Scientist: The target is a bacterial response regulator containing a CheY-like receiver domain and an HD-GYP domain, possibly represented here by a single domain.

Target sequence: MHMTTLPTRRILLISQEKAVQEITQICLETVANCEVLTADSGNEGIAKAETQQVNAILLDLDEMTVDPDWRAIVQTLQNNPATRRIPVILLTTTEHSKDLPQFNQTGVRAAIAKSFDLLTLASQVAAALEWN

Starting minibinder: SERRERLKRIIRALEELLEKAAEEIRAAGNSPEGDEARRRYRDLLSNYREYRELLREEEERERRRRQ

Colleague: All structures and binding effects here are model predictions, so experiments might show something different.

Scientist: What do Asn47Asp and Glu53Ala do in the binder's second helix?

Colleague: The design ranks worse. Asn47 rested against the target's Phe116, while Glu53 had no lasting contact. Aspartate may be unwelcome near the target's Asp117, but the variant cannot be placed reliably enough to tell.

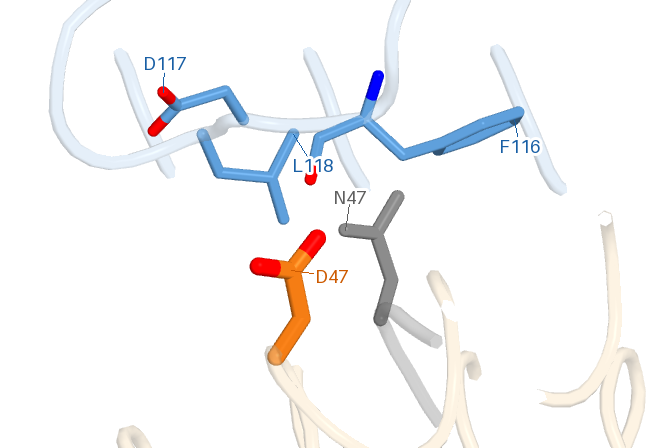
Asn47Asp near the target's Phe116, Asp117 and Leu118, with old side chains gray, new ones orange and target residues blue. Dashes in these pictures mark polar contacts in a single prediction; the text counts only contacts that most of the models share.

Scientist: What about Glu16Leu and Lys20Arg in the first helix, with Leu44Ile in the second?

Colleague: That comes out behind in the prediction, with no dependable binding position. Glu16 grazed the target's Ala19, Lys20 formed salt bridges with its Glu17 and Glu63, and Leu44 lay against its Phe116. Even similar side chains differ in shape, but no single mutation can be blamed.

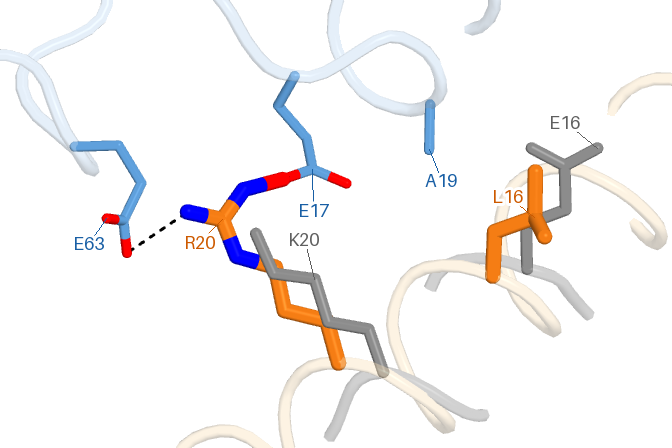
Lys20Arg and Glu16Leu beside the target's Glu17, Ala19 and Glu63.

Scientist: And Glu16Leu with Lys20Asn?

Colleague: It is a poorer predicted binder, again without a settled position. Neutral asparagine cannot replace the lysine's salt bridges, though Glu16Leu, shared with the previous round, could also be responsible.

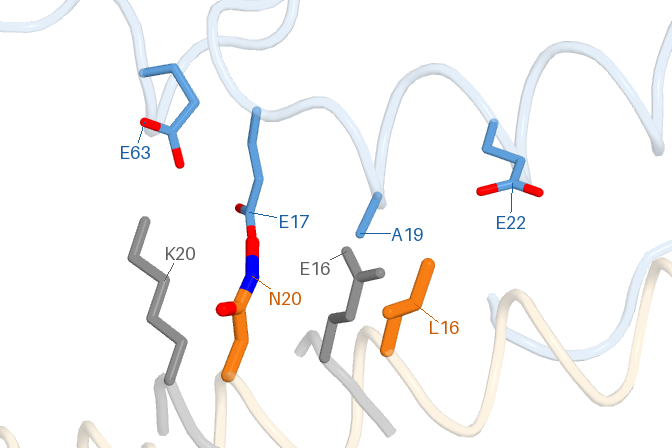
Lys20Asn and Glu16Leu with the target's Glu17, Ala19, Glu22 and Glu63.

Scientist: How does Ala13Val fare alone?

Colleague: It ranks worse. In the first helix, Ala13 nestled against the target's Ala19 and Ile23. The variant's placement is uncertain, but branched valine may crowd that spot, and it suits helices less well.

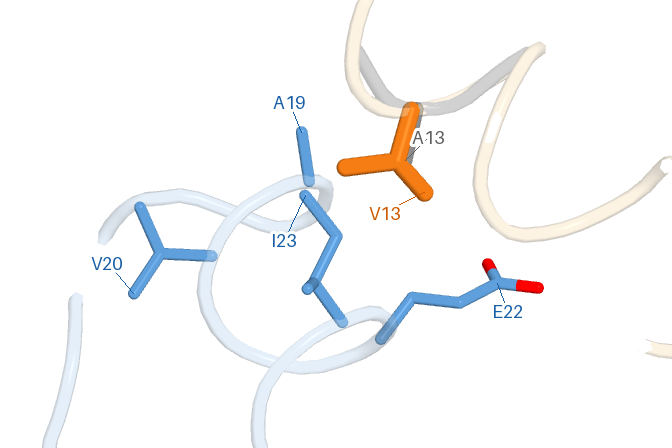
Ala13Val laid onto the parent's pose, near the target's Ala19, Val20, Glu22 and Ile23.

Scientist: Arg39Gln and Asn47Val, in the second helix?

Colleague: They come out behind in the prediction, with no reliable arrangement. Glutamine cannot keep Arg39's salt bridge to the target's Glu95, and valine changes the side chain facing its Phe116. Either could matter.

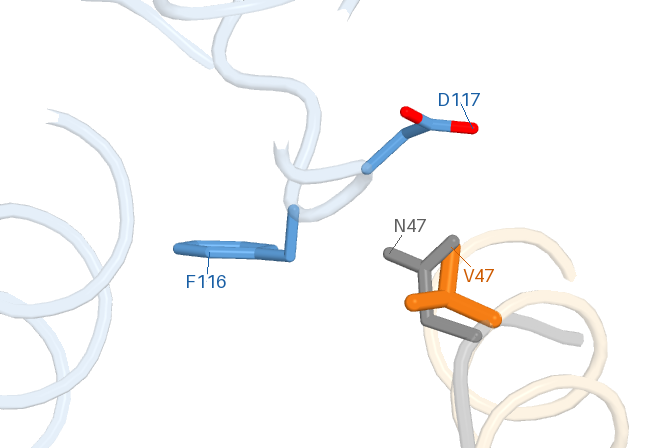
Asn47Val beside the target's Phe116 and Asp117.

Scientist: What happens with Glu24Asn and Glu36Val, one in each helix?

Colleague: The design is a far better predicted binder and becomes the parent. Glu24 sat near the target's Glu63, and Glu36 near its Glu95, setting negative against negative. Asn24 keeps the contact with the target's Met64, while Val36 just brushes both of its glutamates. Relief from repulsion is the likely reason, though the credit cannot be divided.

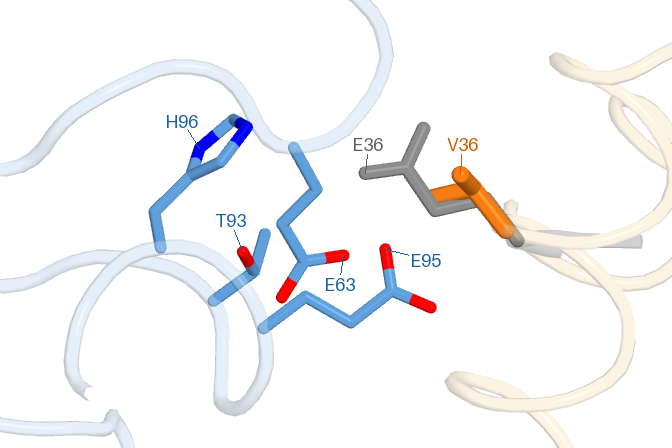
Glu36Val among the target's Glu63, Thr93, Glu95 and His96.

Scientist: Then Arg40Tyr, in the second helix?

Colleague: It ranks better and is carried forward. Arg40 had a salt bridge to the target's Glu63 and a hydrogen bond to the backbone of its Lys114, but sat near that lysine's positive charge. Tyrosine instead lies against the target's Thr93 and Lys114. Packing without repulsion apparently outweighs the lost bonds.

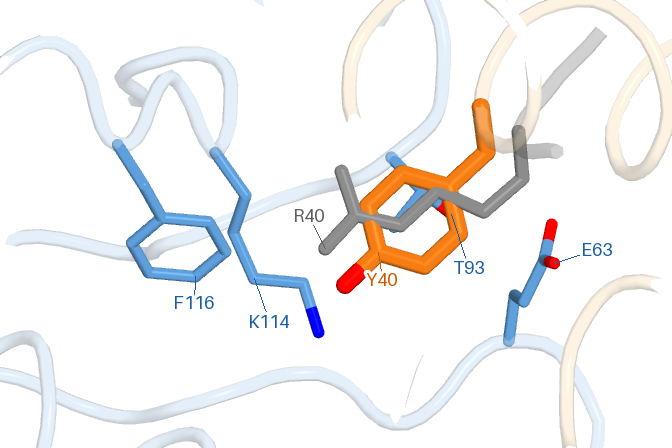
Arg40Tyr with the target's Glu63, Thr93, Lys114 and Phe116.

Scientist: Asn47Asp, Tyr51Phe and Arg65Thr, along that same helix?

Colleague: Together they rank far worse. Phe51 packs against the target's Phe116 and Leu118 but lacks the hydroxyl that bonded to their backbone. Asp47 keeps a backbone hydrogen bond to that phenylalanine while losing the packing, and position 65 stays out of contact. The missing hydroxyl is a plausible cause, though not an isolated one.

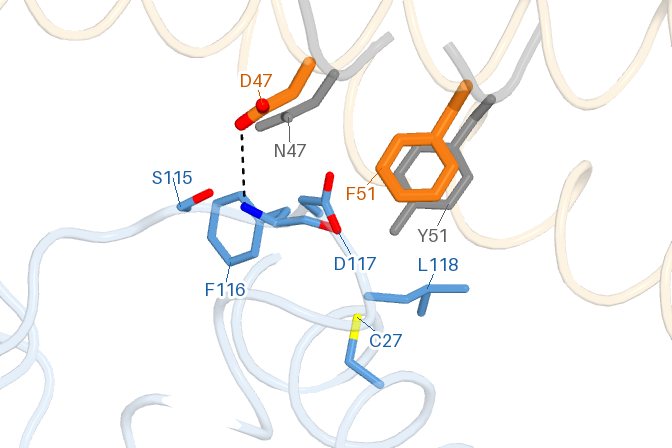
Tyr51Phe and Asn47Asp near the target's Cys27, Ser115, Phe116, Asp117 and Leu118.

Scientist: What about Leu17Lys, in the first helix?

Colleague: That is a far poorer predicted binder. The leucine fitted among the target's Glu17, Ala19, Val20 and Phe116. No trustworthy placement emerges, probably because burying a charge in this mostly hydrophobic patch is costly.

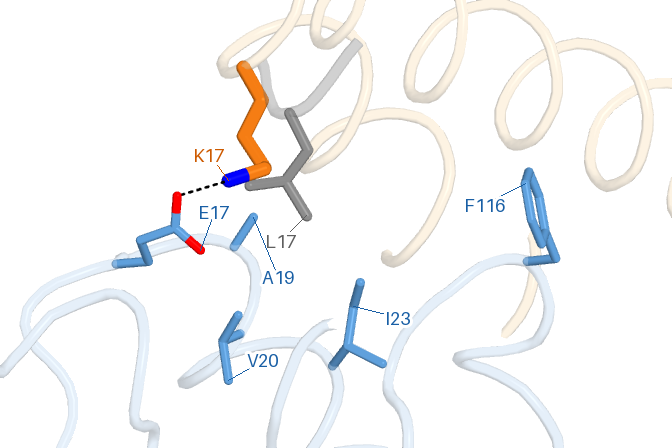
Leu17Lys among the target's Glu17, Ala19, Val20, Ile23 and Phe116.

Scientist: And Ala37Leu with Tyr40Arg?

Colleague: The pair comes out behind in the prediction. Leu37, in the second helix, reaches the target's Met64, which alanine did not. Arg40 trades the tyrosine's packing for the salt bridge to the target's Glu63 and renewed repulsion from its Lys114, consistent with the earlier preference for tyrosine.

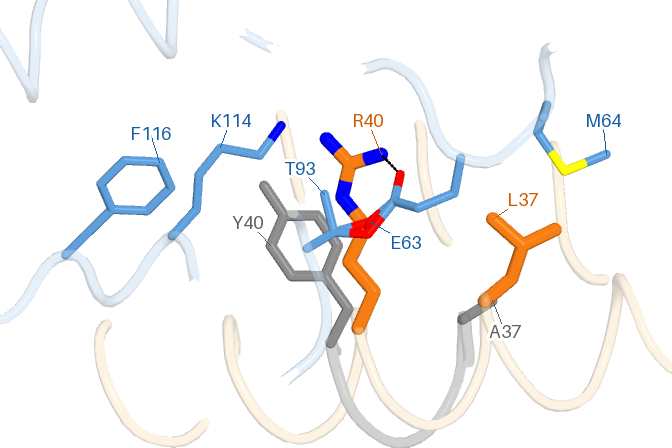
Tyr40Arg and Ala37Leu with the target's Glu63, Met64, Thr93, Lys114 and Phe116.

Scientist: Leu17Tyr and Lys20Tyr?

Colleague: These rank far worse, leaving the binding position unresolved. Tyrosine may be too bulky for the leucine's hydrophobic niche, and at position 20 it cannot form the salt bridge to the target's Glu17.

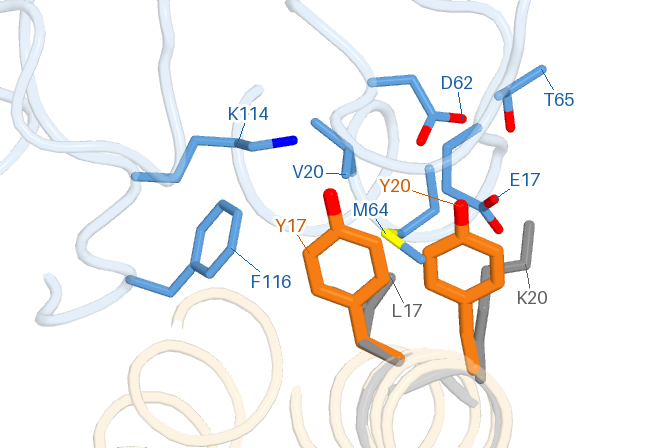
Leu17Tyr and Lys20Tyr laid onto the parent's pose, near the target's Glu17, Val20, Met64 and Phe116.

Scientist: How about Ile10Leu and Leu14Lys, also in the first helix?

Colleague: They come out far behind in the prediction. Leu10 keeps the contact with the target's Ile26 and adds its Ile23 and Leu118. Lys14, however, swaps packing against the target's Ile23 and Phe116 for a hydrogen bond to the latter's backbone. The binder's Leu17 and Tyr51 also lose contacts, suggesting that the charge disturbs the hydrophobic center.

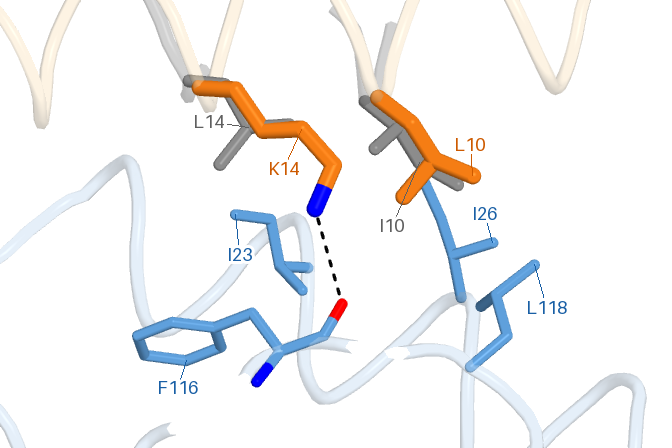
Ile10Leu and Leu14Lys facing the target's Ile23, Ile26, Phe116 and Leu118.

Scientist: Glu5Arg in the first helix, with Asp35Arg in the second?

Colleague: This is a better predicted binder, and the new parent. Neither position holds a steady contact before or after, so direct contacts don't explain it. Elsewhere, the binder's Arg39 and Asp43 engage the target's Thr94, and its Glu33 meets the target's Met64. Added positive charge may suit this acidic surface.

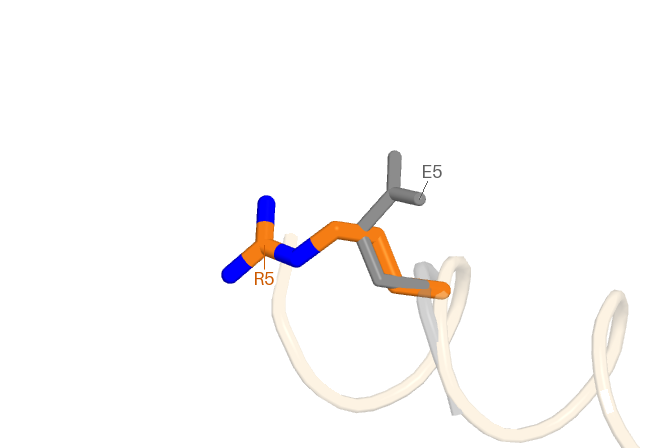
Glu5Arg, with no target residue close enough to be drawn.

Scientist: What of Ala13Leu, Gly34Ala and Asn47Asp?

Colleague: They rank worse. Leu13 touches the target's Ala19, Glu22 and Ile23, just as alanine did, and position 34 stays clear. Residue 47's hydrogen bond shifts from the backbone of the target's Ser115 to that of its Phe116. These contacts offer no clear explanation.

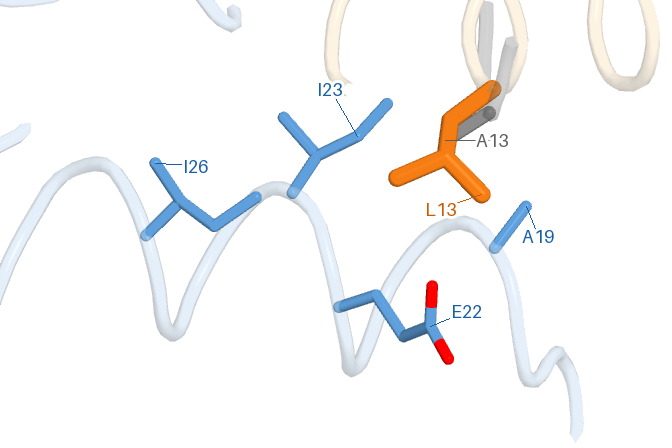
Ala13Leu against the target's Ala19, Glu22, Ile23 and Ile26.

Scientist: And Ala13Leu and Asn47Asp with Ala37Tyr?

Colleague: That too is a poorer predicted binder. Positions 13 and 47 behave as in the previous round. Tyr37 leans on the target's Met64, which alanine only grazed, but the binder's Asn24 and Tyr40 lose hold of the target's Glu63. The shared mutations are suspects, though neither is isolated.

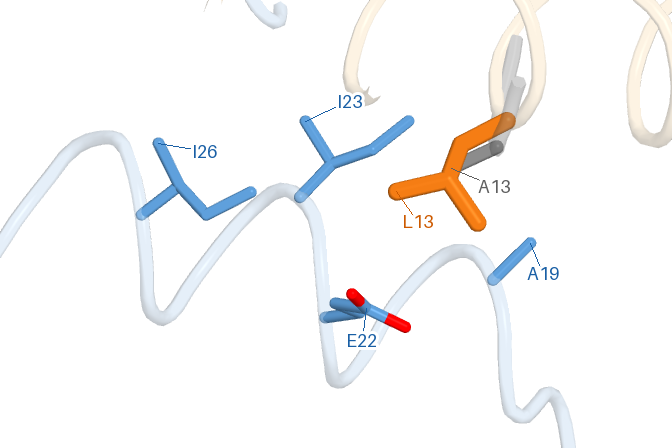
Ala13Leu with the target's Ala19, Glu22, Ile23 and Ile26.

Scientist: Arg6Met and Leu7Phe in the first helix, with Gly34Ala in the second?

Colleague: The design comes out ahead in the prediction, and all three are kept. Met6 retains the arginine's contact with the target's Ile26 and reaches its Thr30, while the binder's Tyr51 regains packing against the target's Phe116. Positions 7 and 34 have no steady contact. Methionine may suit that uncharged patch, and alanine may steady the helix.

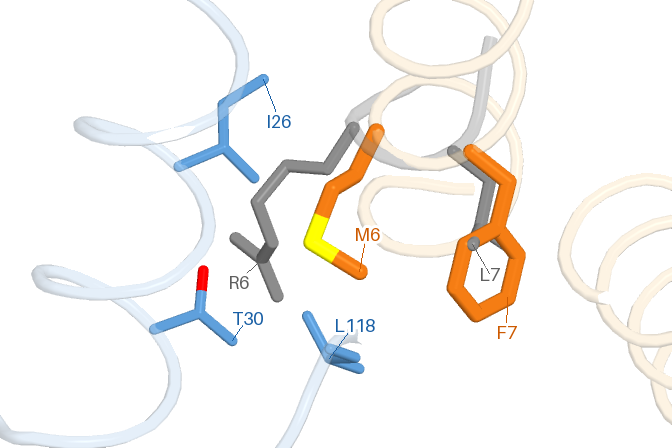
Arg6Met and Leu7Phe near the target's Ile26, Thr30 and Leu118.

Scientist: Which design is best overall?

Colleague: That last one, a far better predicted binder than the start, with a confidently modelled interface. It carries Glu5Arg, Arg6Met, Leu7Phe, Glu24Asn, Gly34Ala, Asp35Arg, Glu36Val and Arg40Tyr.

Final sequence: SERRRMFKRIIRALEELLEKAAENIRAAGNSPEARVARRYYRDLLSNYREYRELLREEEERERRRRQ

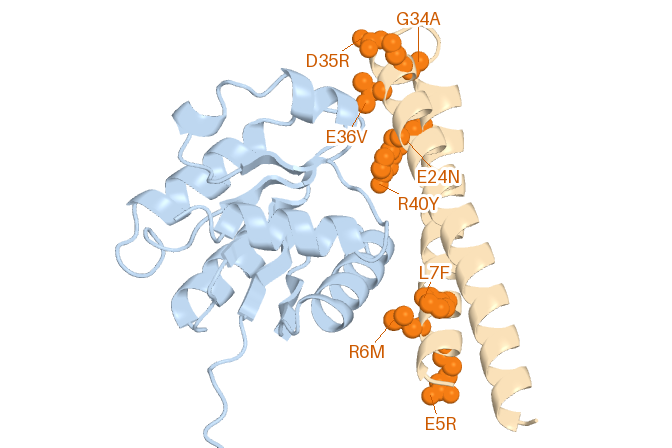
The final complex, with the target pale blue, the binder pale orange and side chains that differ from the start as orange spheres.

Scientist: So what does this target want from a binder?

Colleague: The predictions favor a hydrophobic first-helix face, with Met6, Ile10, small Ala13, Leu14 and Leu17 covering the target's Ala19, Val20, Ile23, Ile26 and Phe116. From the second helix, Leu44, Asn47 and Tyr51 surround that phenylalanine, the last two bonding to its backbone, while Tyr40 packs against the target's Lys114.

Around that center, they favor positive Arg9, Lys20, Arg35 and Arg39 facing the target's Glu22, Glu17 and Glu95, with neutral residues at binder positions 24 and 36. They disfavor lysine at 17, valine at 13 and arginine at 40. Lysine at 14, tyrosine at 17, leucine at 13, aspartate at 47 and phenylalanine at 51 also look best avoided, though each appears only alongside other mutations.